# Designing a Minibinder for the Acetolactate Synthase Small Subunit

The target is the bacterial acetolactate synthase small subunit.

Target sequence: MRHVLSALVMNQPGVLAHISGMLASRAFNIDSLAVGETENPEFSRITFVVAGDDRVLDQARKQLEKIVTVVKVLDVSQEEYVERDLMLIKVKTENGTRSDVKELTEIFRGSIVGVGPEHVMIEISGQEKKLVAFVEVMRPYGIIELVRTGRIALTRGADSAVGE

Starting binder sequence: GEEDEEEELEEEIREILEEFESADEESDFSLFIKILRFIMRFIDESDDDDNPSMFEKFMKLIKLAAEALDYYMKRKEEKRKRRR

Here is the predicted structure of the unmutated complex.
Amino acid sequence: MRHVLSALVMNQPGVLAHISGMLASRAFNIDSLAVGETENPEFSRITFVVAGDDRVLDQARKQLEKIVTVVKVLDVSQEEYVERDLMLIKVKTENGTRSDVKELTEIFRGSIVGVGPEHVMIEISGQEKKLVAFVEVMRPYGIIELVRTGRIALTRGADSAVGE
Amino acid sequence: GEEDEEEELEEEIREILEEFESADEESDFSLFIKILRFIMRFIDESDDDDNPSMFEKFMKLIKLAAEALDYYMKRKEEKRKRRR
Repeated sequence: MRHVLSALVMNQPGVLAHISGMLASRAFNIDSLAVGETENPEFSRITFVVAGDDRVLDQARKQLEKIVTVVKVLDVSQEEYVERDLMLIKVKTENGTRSDVKELTEIFRGSIVGVGPEHVMIEISGQEKKLVAFVEVMRPYGIIELVRTGRIALTRGADSAVGE
Repeated sequence: GEEDEEEELEEEIREILEEFESADEESDFSLFIKILRFIMRFIDESDDDDNPSMFEKFMKLIKLAAEALDYYMKRKEEKRKRRR
């Protein structure tokens, strides 16, 4: 089972290295990690997707909270939330398949952001299941490579997730 | 509730599969697009995917769509080869 943790951290040199070092030393199974500045540029938010049971999650949260530059940690998966990820993917368009790939991209509400003689580059964002579906649909055409930012998540309530 | 939604989803999938099995070669892509639009509707209507049972059913839908597309592409390629 996967869990989503959200950590509000000070935007200081070395913070990510310290956090990743702690996670590596404890052998947590991290499926993804996404980092970005918040509305206050003094702070950044890190979204972790952790595989494991509730005990693994609770252990991960407690270890993160011990880090002095970590302001607060929230288990987002215990709340109502919105989750999104962004993917860039190169797909072969050999043998006259470009119009097919274009139509499929439009159905998924993606955007073609690059065009080559025998491939296209597609930008697509959304829920994990949307991205998974798109990858599977593109696989028969041939996927050259893809990259993802990793999931980010935000709770739906009017209050700040970290309780300010 | 949620069980009723799963039964409705399964029934719609079954109907689409029956249509796909009876479809002729020339309508394969149109049928695939129909499956895909159904999947996208499911994604749009589902904000919370913490339910493992629904996620497993969703993954089956994706695999079915991928198989249909692979079948379409193989028939399209065979058509091109016969014209030569």

Every structure and every binding effect described here was predicted by computation; none was measured.

## 1. D44T and L69E

The first mutant carried two changes in the binder, D44T and L69E. Their combined effect on binding was predicted to be unfavorable, so the baseline remained the starting design.

D44 sat on the binder's helix 2, where its negative charge formed a salt bridge with the target's R109. L69 sat on helix 3 and packed against V137, P140 and Y141 of the target. In the mutant, neither T44 nor E69 could be placed with confidence. T cannot replace the charge of D, and E puts a charge where a greasy side chain had been, so either change could plausibly have hurt. Because they were made together, the trial cannot divide the blame.

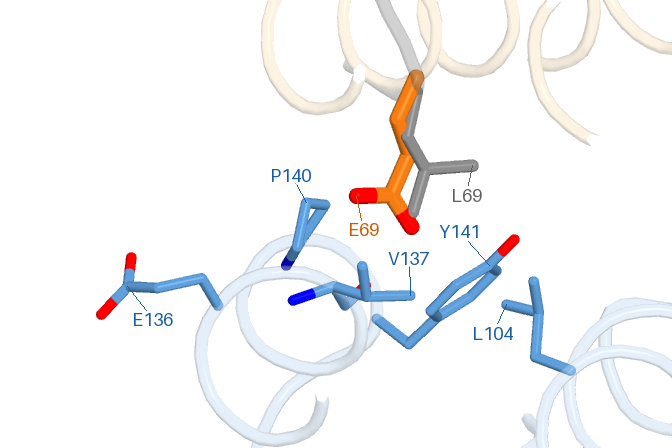
Close-up of L69E, with the old side chain in gray, the new one in orange and target residues L104, E136, V137, P140 and Y141 in blue. The close-ups each come from a single predicted structure, whose polar contacts are dashed; a bond that most other predictions lack is treated as absent in the text.

## 2. L36A

This mutant replaced L36 with A in the middle of the binder's helix 2. Benchmarked against the baseline, it ranked higher for predicted binding, and L36A was carried forward.

L36 had packed against the target's F108 and V137. The much smaller A36 rested on I107 instead, a neighboring residue on the same target helix as F108. The position therefore stayed nonpolar but lost bulk. A likely reason for the gain is that a compact side chain suited this part of the helix-to-helix contact better than a large one, even though A offers less greasy surface of its own.

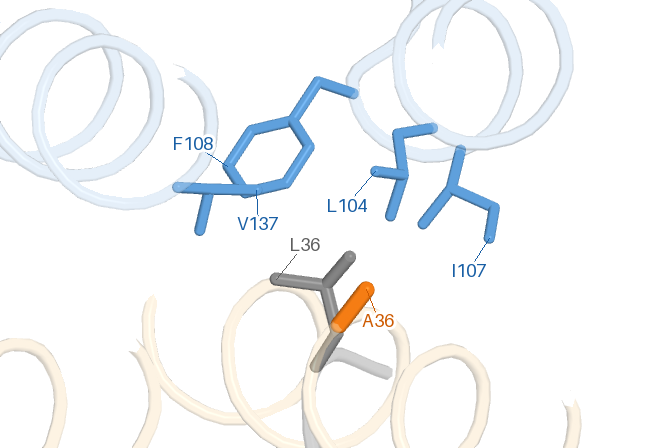
Close-up of L36A, with target residues L104, I107, F108 and V137.

## 3. F32D and M59L

Here F32 on helix 2 became D, and M59 on helix 3 became L. Relative to the baseline, the pair was predicted to make the interaction with the target neither clearly stronger nor clearly weaker. Neither change was kept.

F32 had packed on the target's L104 and V137. D32 still touched L104 and gained a hydrogen bond to Y141, but it also lay near D100, which carries the same negative charge. The new hydrogen bond may have offset the lost greasy contact and the repulsion. L59, nonpolar like M59, kept the contact with V132. Since the changes were tested together, a small benefit from one could be hiding a small cost from the other.

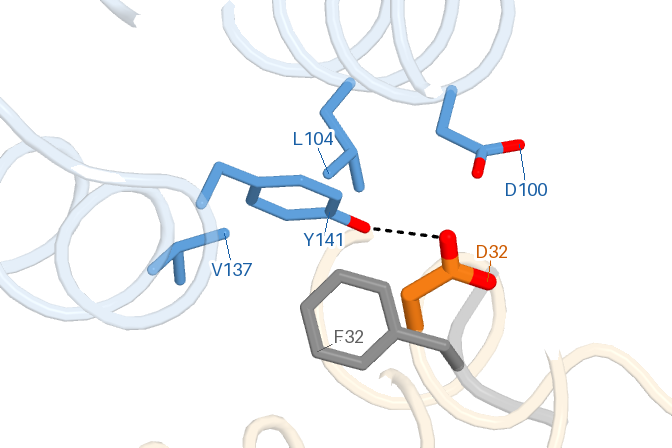
Close-up of F32D, with target residues D100, L104, V137 and Y141.

## 4. D47N

This mutant changed D47, in the loop between the binder's helices 2 and 3, to N. With this change made, predicted binding to the target would probably be about untouched, and the baseline stayed as it was.

In the baseline, the backbone of D47 made a hydrogen bond to the target's K129. N47 came only marginally near K129. N is close to D in size but has no charge. The original bond came from the backbone rather than the side chain, so the negative charge was perhaps contributing little here.

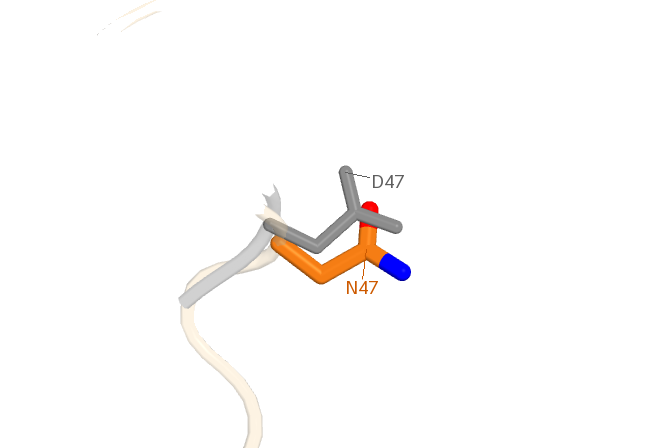
Close-up of D47N, with no target residue close enough to be drawn.

## 5. D48F

The next change was one residue along the same loop: D48 became F. It was predicted to make the binder a looser one than the baseline, and it was not carried forward.

D48 had been a busy residue. It formed a salt bridge with the target's R84, and its side chain made hydrogen bonds to Q127 and to the backbone of E83. It also touched V82, and it sat near the like charge of E83. F48 kept none of this and packed on K129 instead. F has no charge to pair with R84, and that loss probably outweighed both the new contact and any relief from the repulsion by E83.

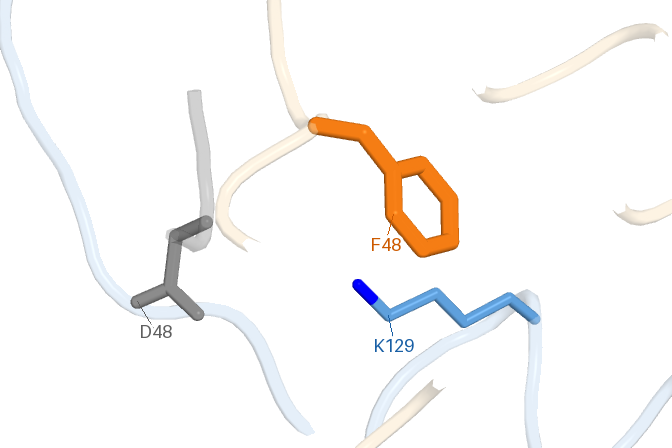
Close-up of D48F, with the old binder laid onto the new pose and target residue K129 drawn.

## 6. L69P

This mutant returned to position 69 on helix 3, this time with P and no other change. The predicted effect on binding was unfavorable, and the baseline was unchanged.

L69 had packed on P140 and Y141 of the target. P69 made no lasting contact with the target. Nearby, M73 lost its contact with P140, while I33, M59 and I62 each picked up a new one. P is nonpolar, so polarity was not the problem here. However, P commonly disturbs helices, and this position lies within one, which may explain the loss.

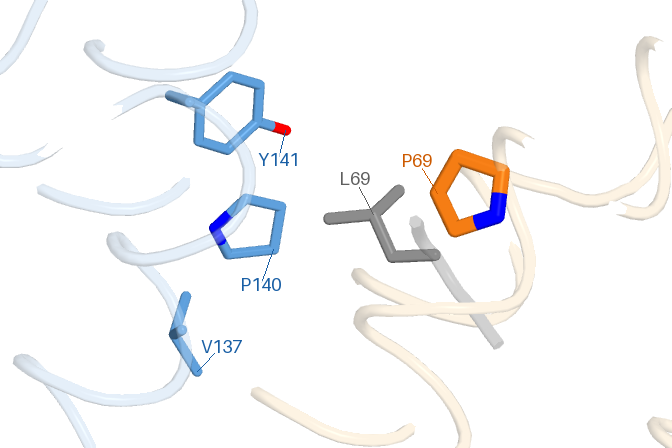
Close-up of L69P, with target residues V137, P140 and Y141.

## 7. I43M and D47S

Two changes were made together: I43M near the end of helix 2, and D47S in the loop that follows. Benchmarked against the baseline, the mutant ranked lower for predicted binding, and both changes were dropped.

I43 had packed on the target's K129 and K130, and the backbone of D47 had made its hydrogen bond to K129. Neither M43 nor S47 could be placed reliably, so the modelled attachment around these two lysines became uncertain. M is also greasy, which means that loss of polarity or charge at position 43 does not account for the result. The contacts do not show which change mattered more.

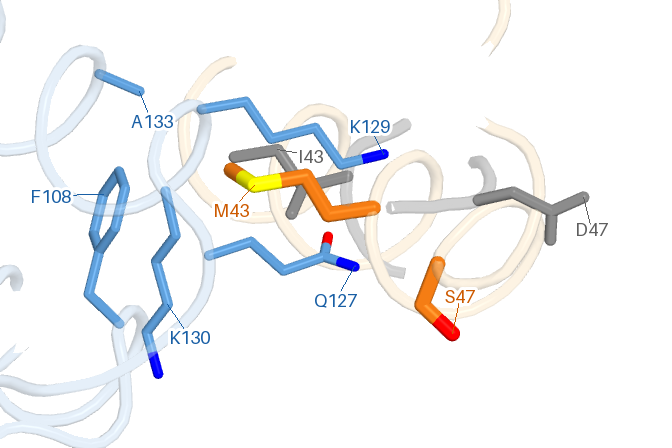
Close-up of I43M and D47S, with target residues F108, Q127, K129, K130 and A133.

## 8. A36Q

This mutant changed A36, the residue introduced earlier by L36A, to Q. Relative to the baseline, it was predicted to make the interaction with the target far weaker. A36 was retained.

A36 had packed on I107. Q36 had no dependable position in the model. Q is both larger than A and polar, and either property could be a poor match for a compact spot beside a greasy target residue. Set beside the L36A result, this fits the idea that position 36 favored a side chain that was small and nonpolar.

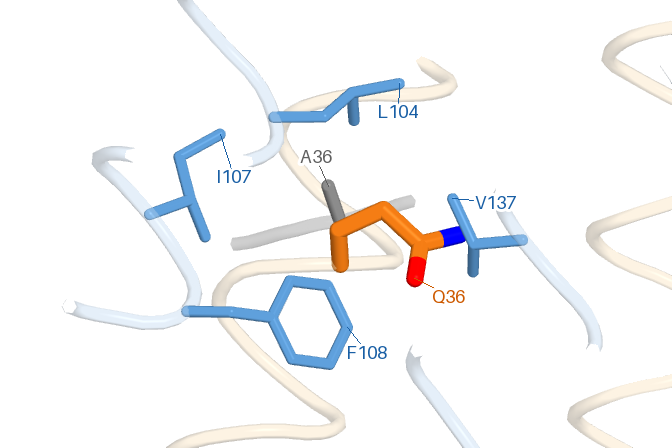
Close-up of A36Q, with target residues L104, I107, F108 and V137.

## 9. D28Q and R41Q

Both changes in this mutant were on helix 2: D28Q and R41Q. With them made, binding to the target would probably be improved, according to the prediction. Both were carried forward.

Neither D28 nor R41 had a lasting contact with the target, and neither Q gained one. One negative and one positive charge were removed, leaving the binder's net charge about the same. Elsewhere, I33 gained a contact with L104, and M59 gained contacts with A133 and E136, while I62 lost A133 and L69 lost Y141. These mixed shifts do not clearly explain the gain, and the two changes cannot be credited separately.

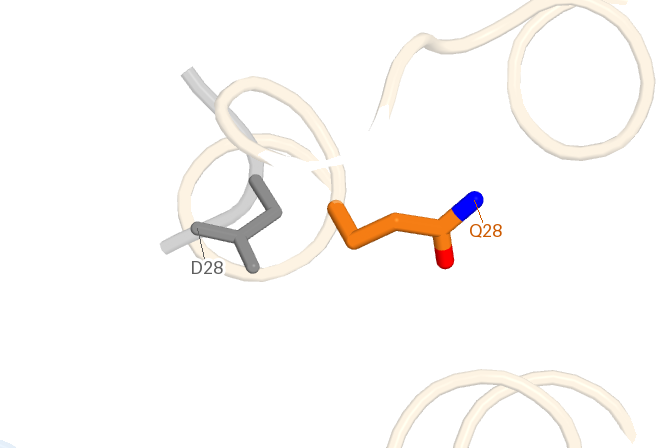
Close-up of D28Q, with no target residue close enough to be drawn.

## 10. I33E

Next, I33 on helix 2 became E. This was predicted to make the binder neither noticeably tighter nor noticeably looser than the baseline, so I33 stayed.

I33 had packed on the target's E103, L104 and I107. E33 kept its contact with I107 but placed a negative charge close to that of E103. Repulsion would be expected to cost something, yet the prediction barely moved. The contacts do not show what compensated for it.

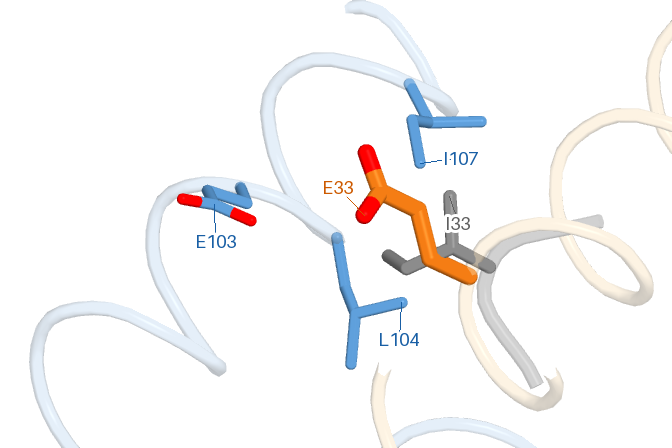
Close-up of I33E, with target residues E103, L104 and I107.

## 11. D47Q

Position 47 in the loop was changed again, from D to Q. The predicted effect on binding was about null, and D47 was kept.

The backbone hydrogen bond to the target's K129 survived, and Q47 added a hydrogen bond to R156. At the same time, the neighboring D48 lost its hydrogen bond to Q127. This gain and loss may roughly have cancelled. Like D47N, the result suggests that the side chain at this position had little influence.

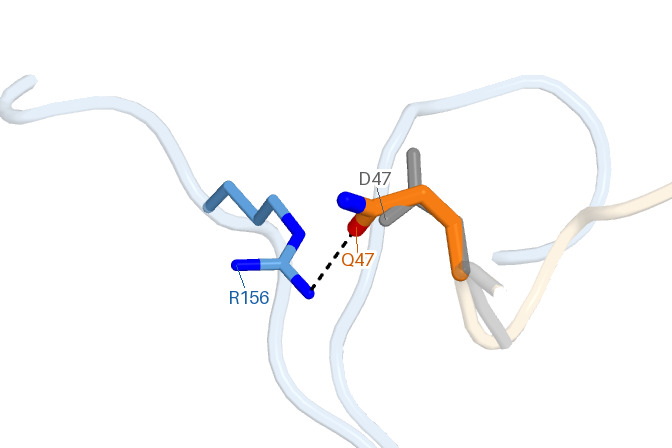
Close-up of D47Q, with target residue R156.

## 12. I33K

This mutant changed I33 to K, the opposite charge to the E tried earlier. Benchmarked against the baseline, it ranked far higher for predicted binding, and I33K was carried forward.

K33 still packed on E103 and I107, and it added a salt bridge with E103. Opposite charges attract, which is the likeliest reason for the gain. There were also changes farther away: E2 on helix 1 formed a salt bridge with K129, and F58 packed on that same lysine, while M59 lost its contacts with A133 and E136. Some of the benefit may therefore have come from a wider resettling of the binder.

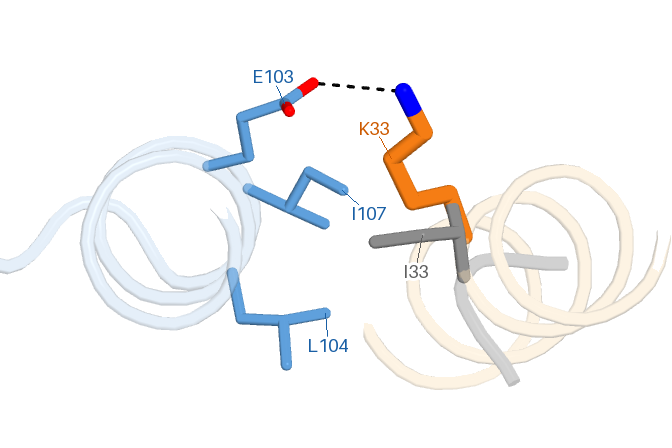
Close-up of I33K, with target residues E103, L104 and I107.

## 13. I35L

Here I35 on helix 2 became L, a side chain of the same size and greasy character. Relative to the baseline, it was predicted to make the interaction with the target far weaker, so I35 remained.

Neither I35 nor L35 had a lasting contact with the target. The differences lay elsewhere: E2 lost its salt bridge with K129, S46 lost its hydrogen bond to K129, and F58 no longer packed there. M59 and A66 gained contacts. The weakened hold on K129 is consistent with the outcome, but nothing in the contacts shows why so mild a change would cause it.

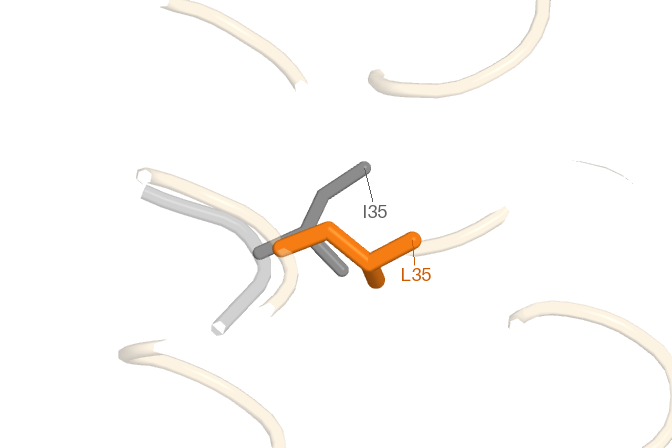
Close-up of I35L, with no target residue close enough to be drawn.

## 14. F29Y and A36Y

This mutant combined two changes on helix 2, F29Y and A36Y. With both made, binding to the target would probably be severely compromised, and the baseline was kept.

F29 had packed on the target's D100, E103 and L104, and A36 on I107. Neither Y could be placed with confidence. Y29 differs from F only by an added hydroxyl group, whereas Y36 is far bulkier than A. The second change looks the likelier culprit given the other results at position 36, but this trial did not separate them.

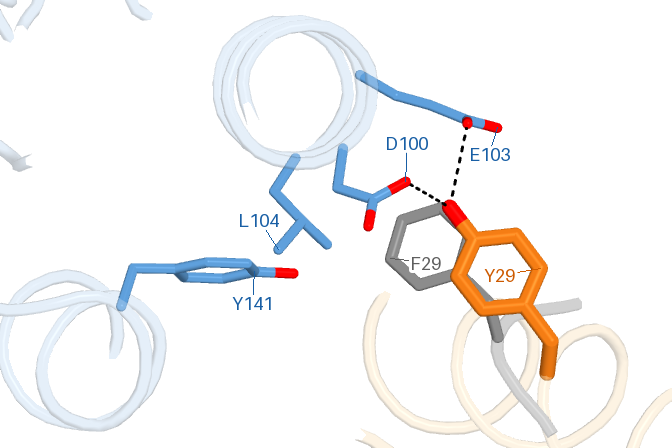
Close-up of F29Y, with target residues D100, E103, L104 and Y141.

## 15. S46W

In the loop after helix 2, S46 became W. This was predicted to make the binder a much looser one than the baseline, and S46 was retained.

S46 had made a hydrogen bond to K129. W46 lost it and only grazed Q127. The E2 salt bridge with K129 and the F58 contacts with K129 and A133 disappeared as well, although M59 and I62 gained contacts. W is far larger than S, so crowding in this loop probably upset the surrounding fit.

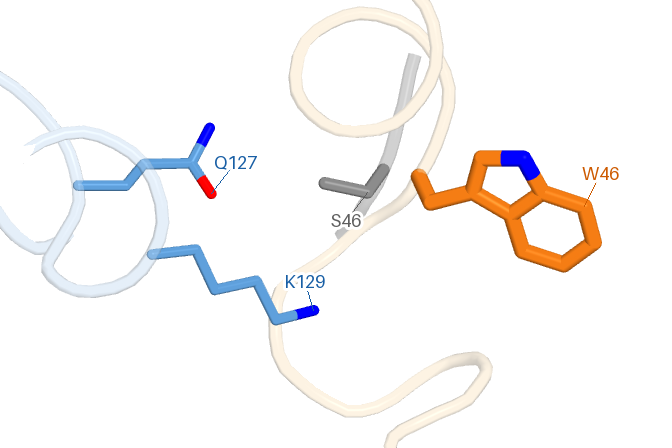
Close-up of S46W, with target residues Q127 and K129.

## 16. R14K

The last mutant changed R14 on helix 1 to K, keeping the positive charge. Its predicted effect on binding was strongly unfavorable, and the change was not carried forward.

Neither R14 nor K14 had a lasting contact with the target. Contacts to K129 from E2, S46 and F58 were lost, while the backbones of D47 and D50 gained hydrogen bonds to it. That rearrangement accompanied the result but does not explain how such a conservative change produced it.

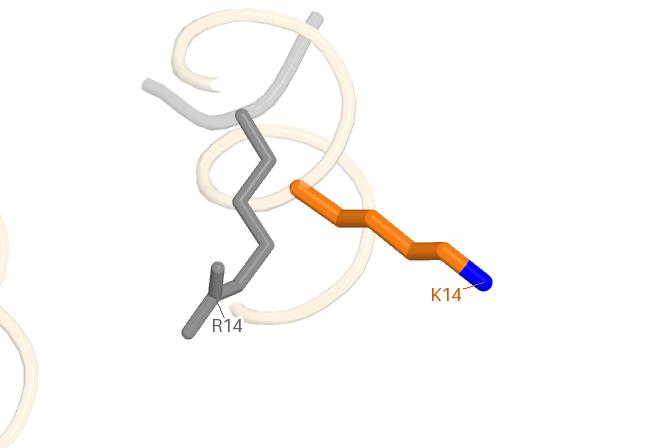
Close-up of R14K, with no target residue close enough to be drawn.

## The final design

The best design overall was the I33K mutant, which also carried L36A, D28Q and R41Q. It was predicted to bind far better than the starting design.

Final binder sequence: GEEDEEEELEEEIREILEEFESADEESQFSLFKKIARFIMQFIDESDDDDNPSMFEKFMKLIKLAAEALDYYMKRKEEKRKRRR

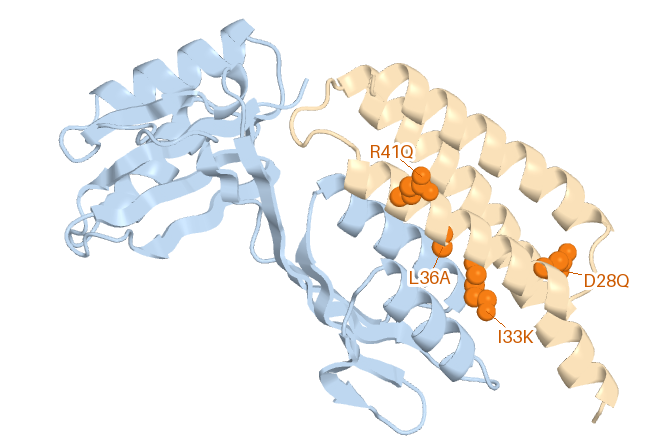
The whole final complex, with the target in pale blue, the binder in pale orange and the side chains that differ from the start as orange spheres.

## What this target wants from a binder

The predictions favor a helix 2 that matches both the greasy and the acidic parts of the target's helices. Position 33 favored a positive side chain, since K could pair with E103 while still packing on I107; E brought no gain. Position 36, beside I107, favored a small nonpolar side chain: A did better than L, and Q did far worse. Bulky Y also failed there, though only alongside F29Y.

On helix 3, position 69 favored L against V137, P140 and Y141. P was unfavorable by itself, and E was unfavorable in company with D44T. In the loop, D48 is worth keeping for its charge pairing with R84, and S46 for its small size and its link to K129. Position 47 was more forgiving, since N and Q changed little; S appeared only with I43M, in a pair that did worse.

Several interface residues remain less certain. D44 pairs with R109 and I43 packs on K129 and K130, but each was changed only in combination. F32D with M59L made little difference, so the need for F32 is unproven.

The predictions advise against bulk at positions 36 and 46, and against giving up the charge at 48. They also advise caution away from the interface: I35L and R14K looked mild and touched nothing, yet both were predicted to be very costly.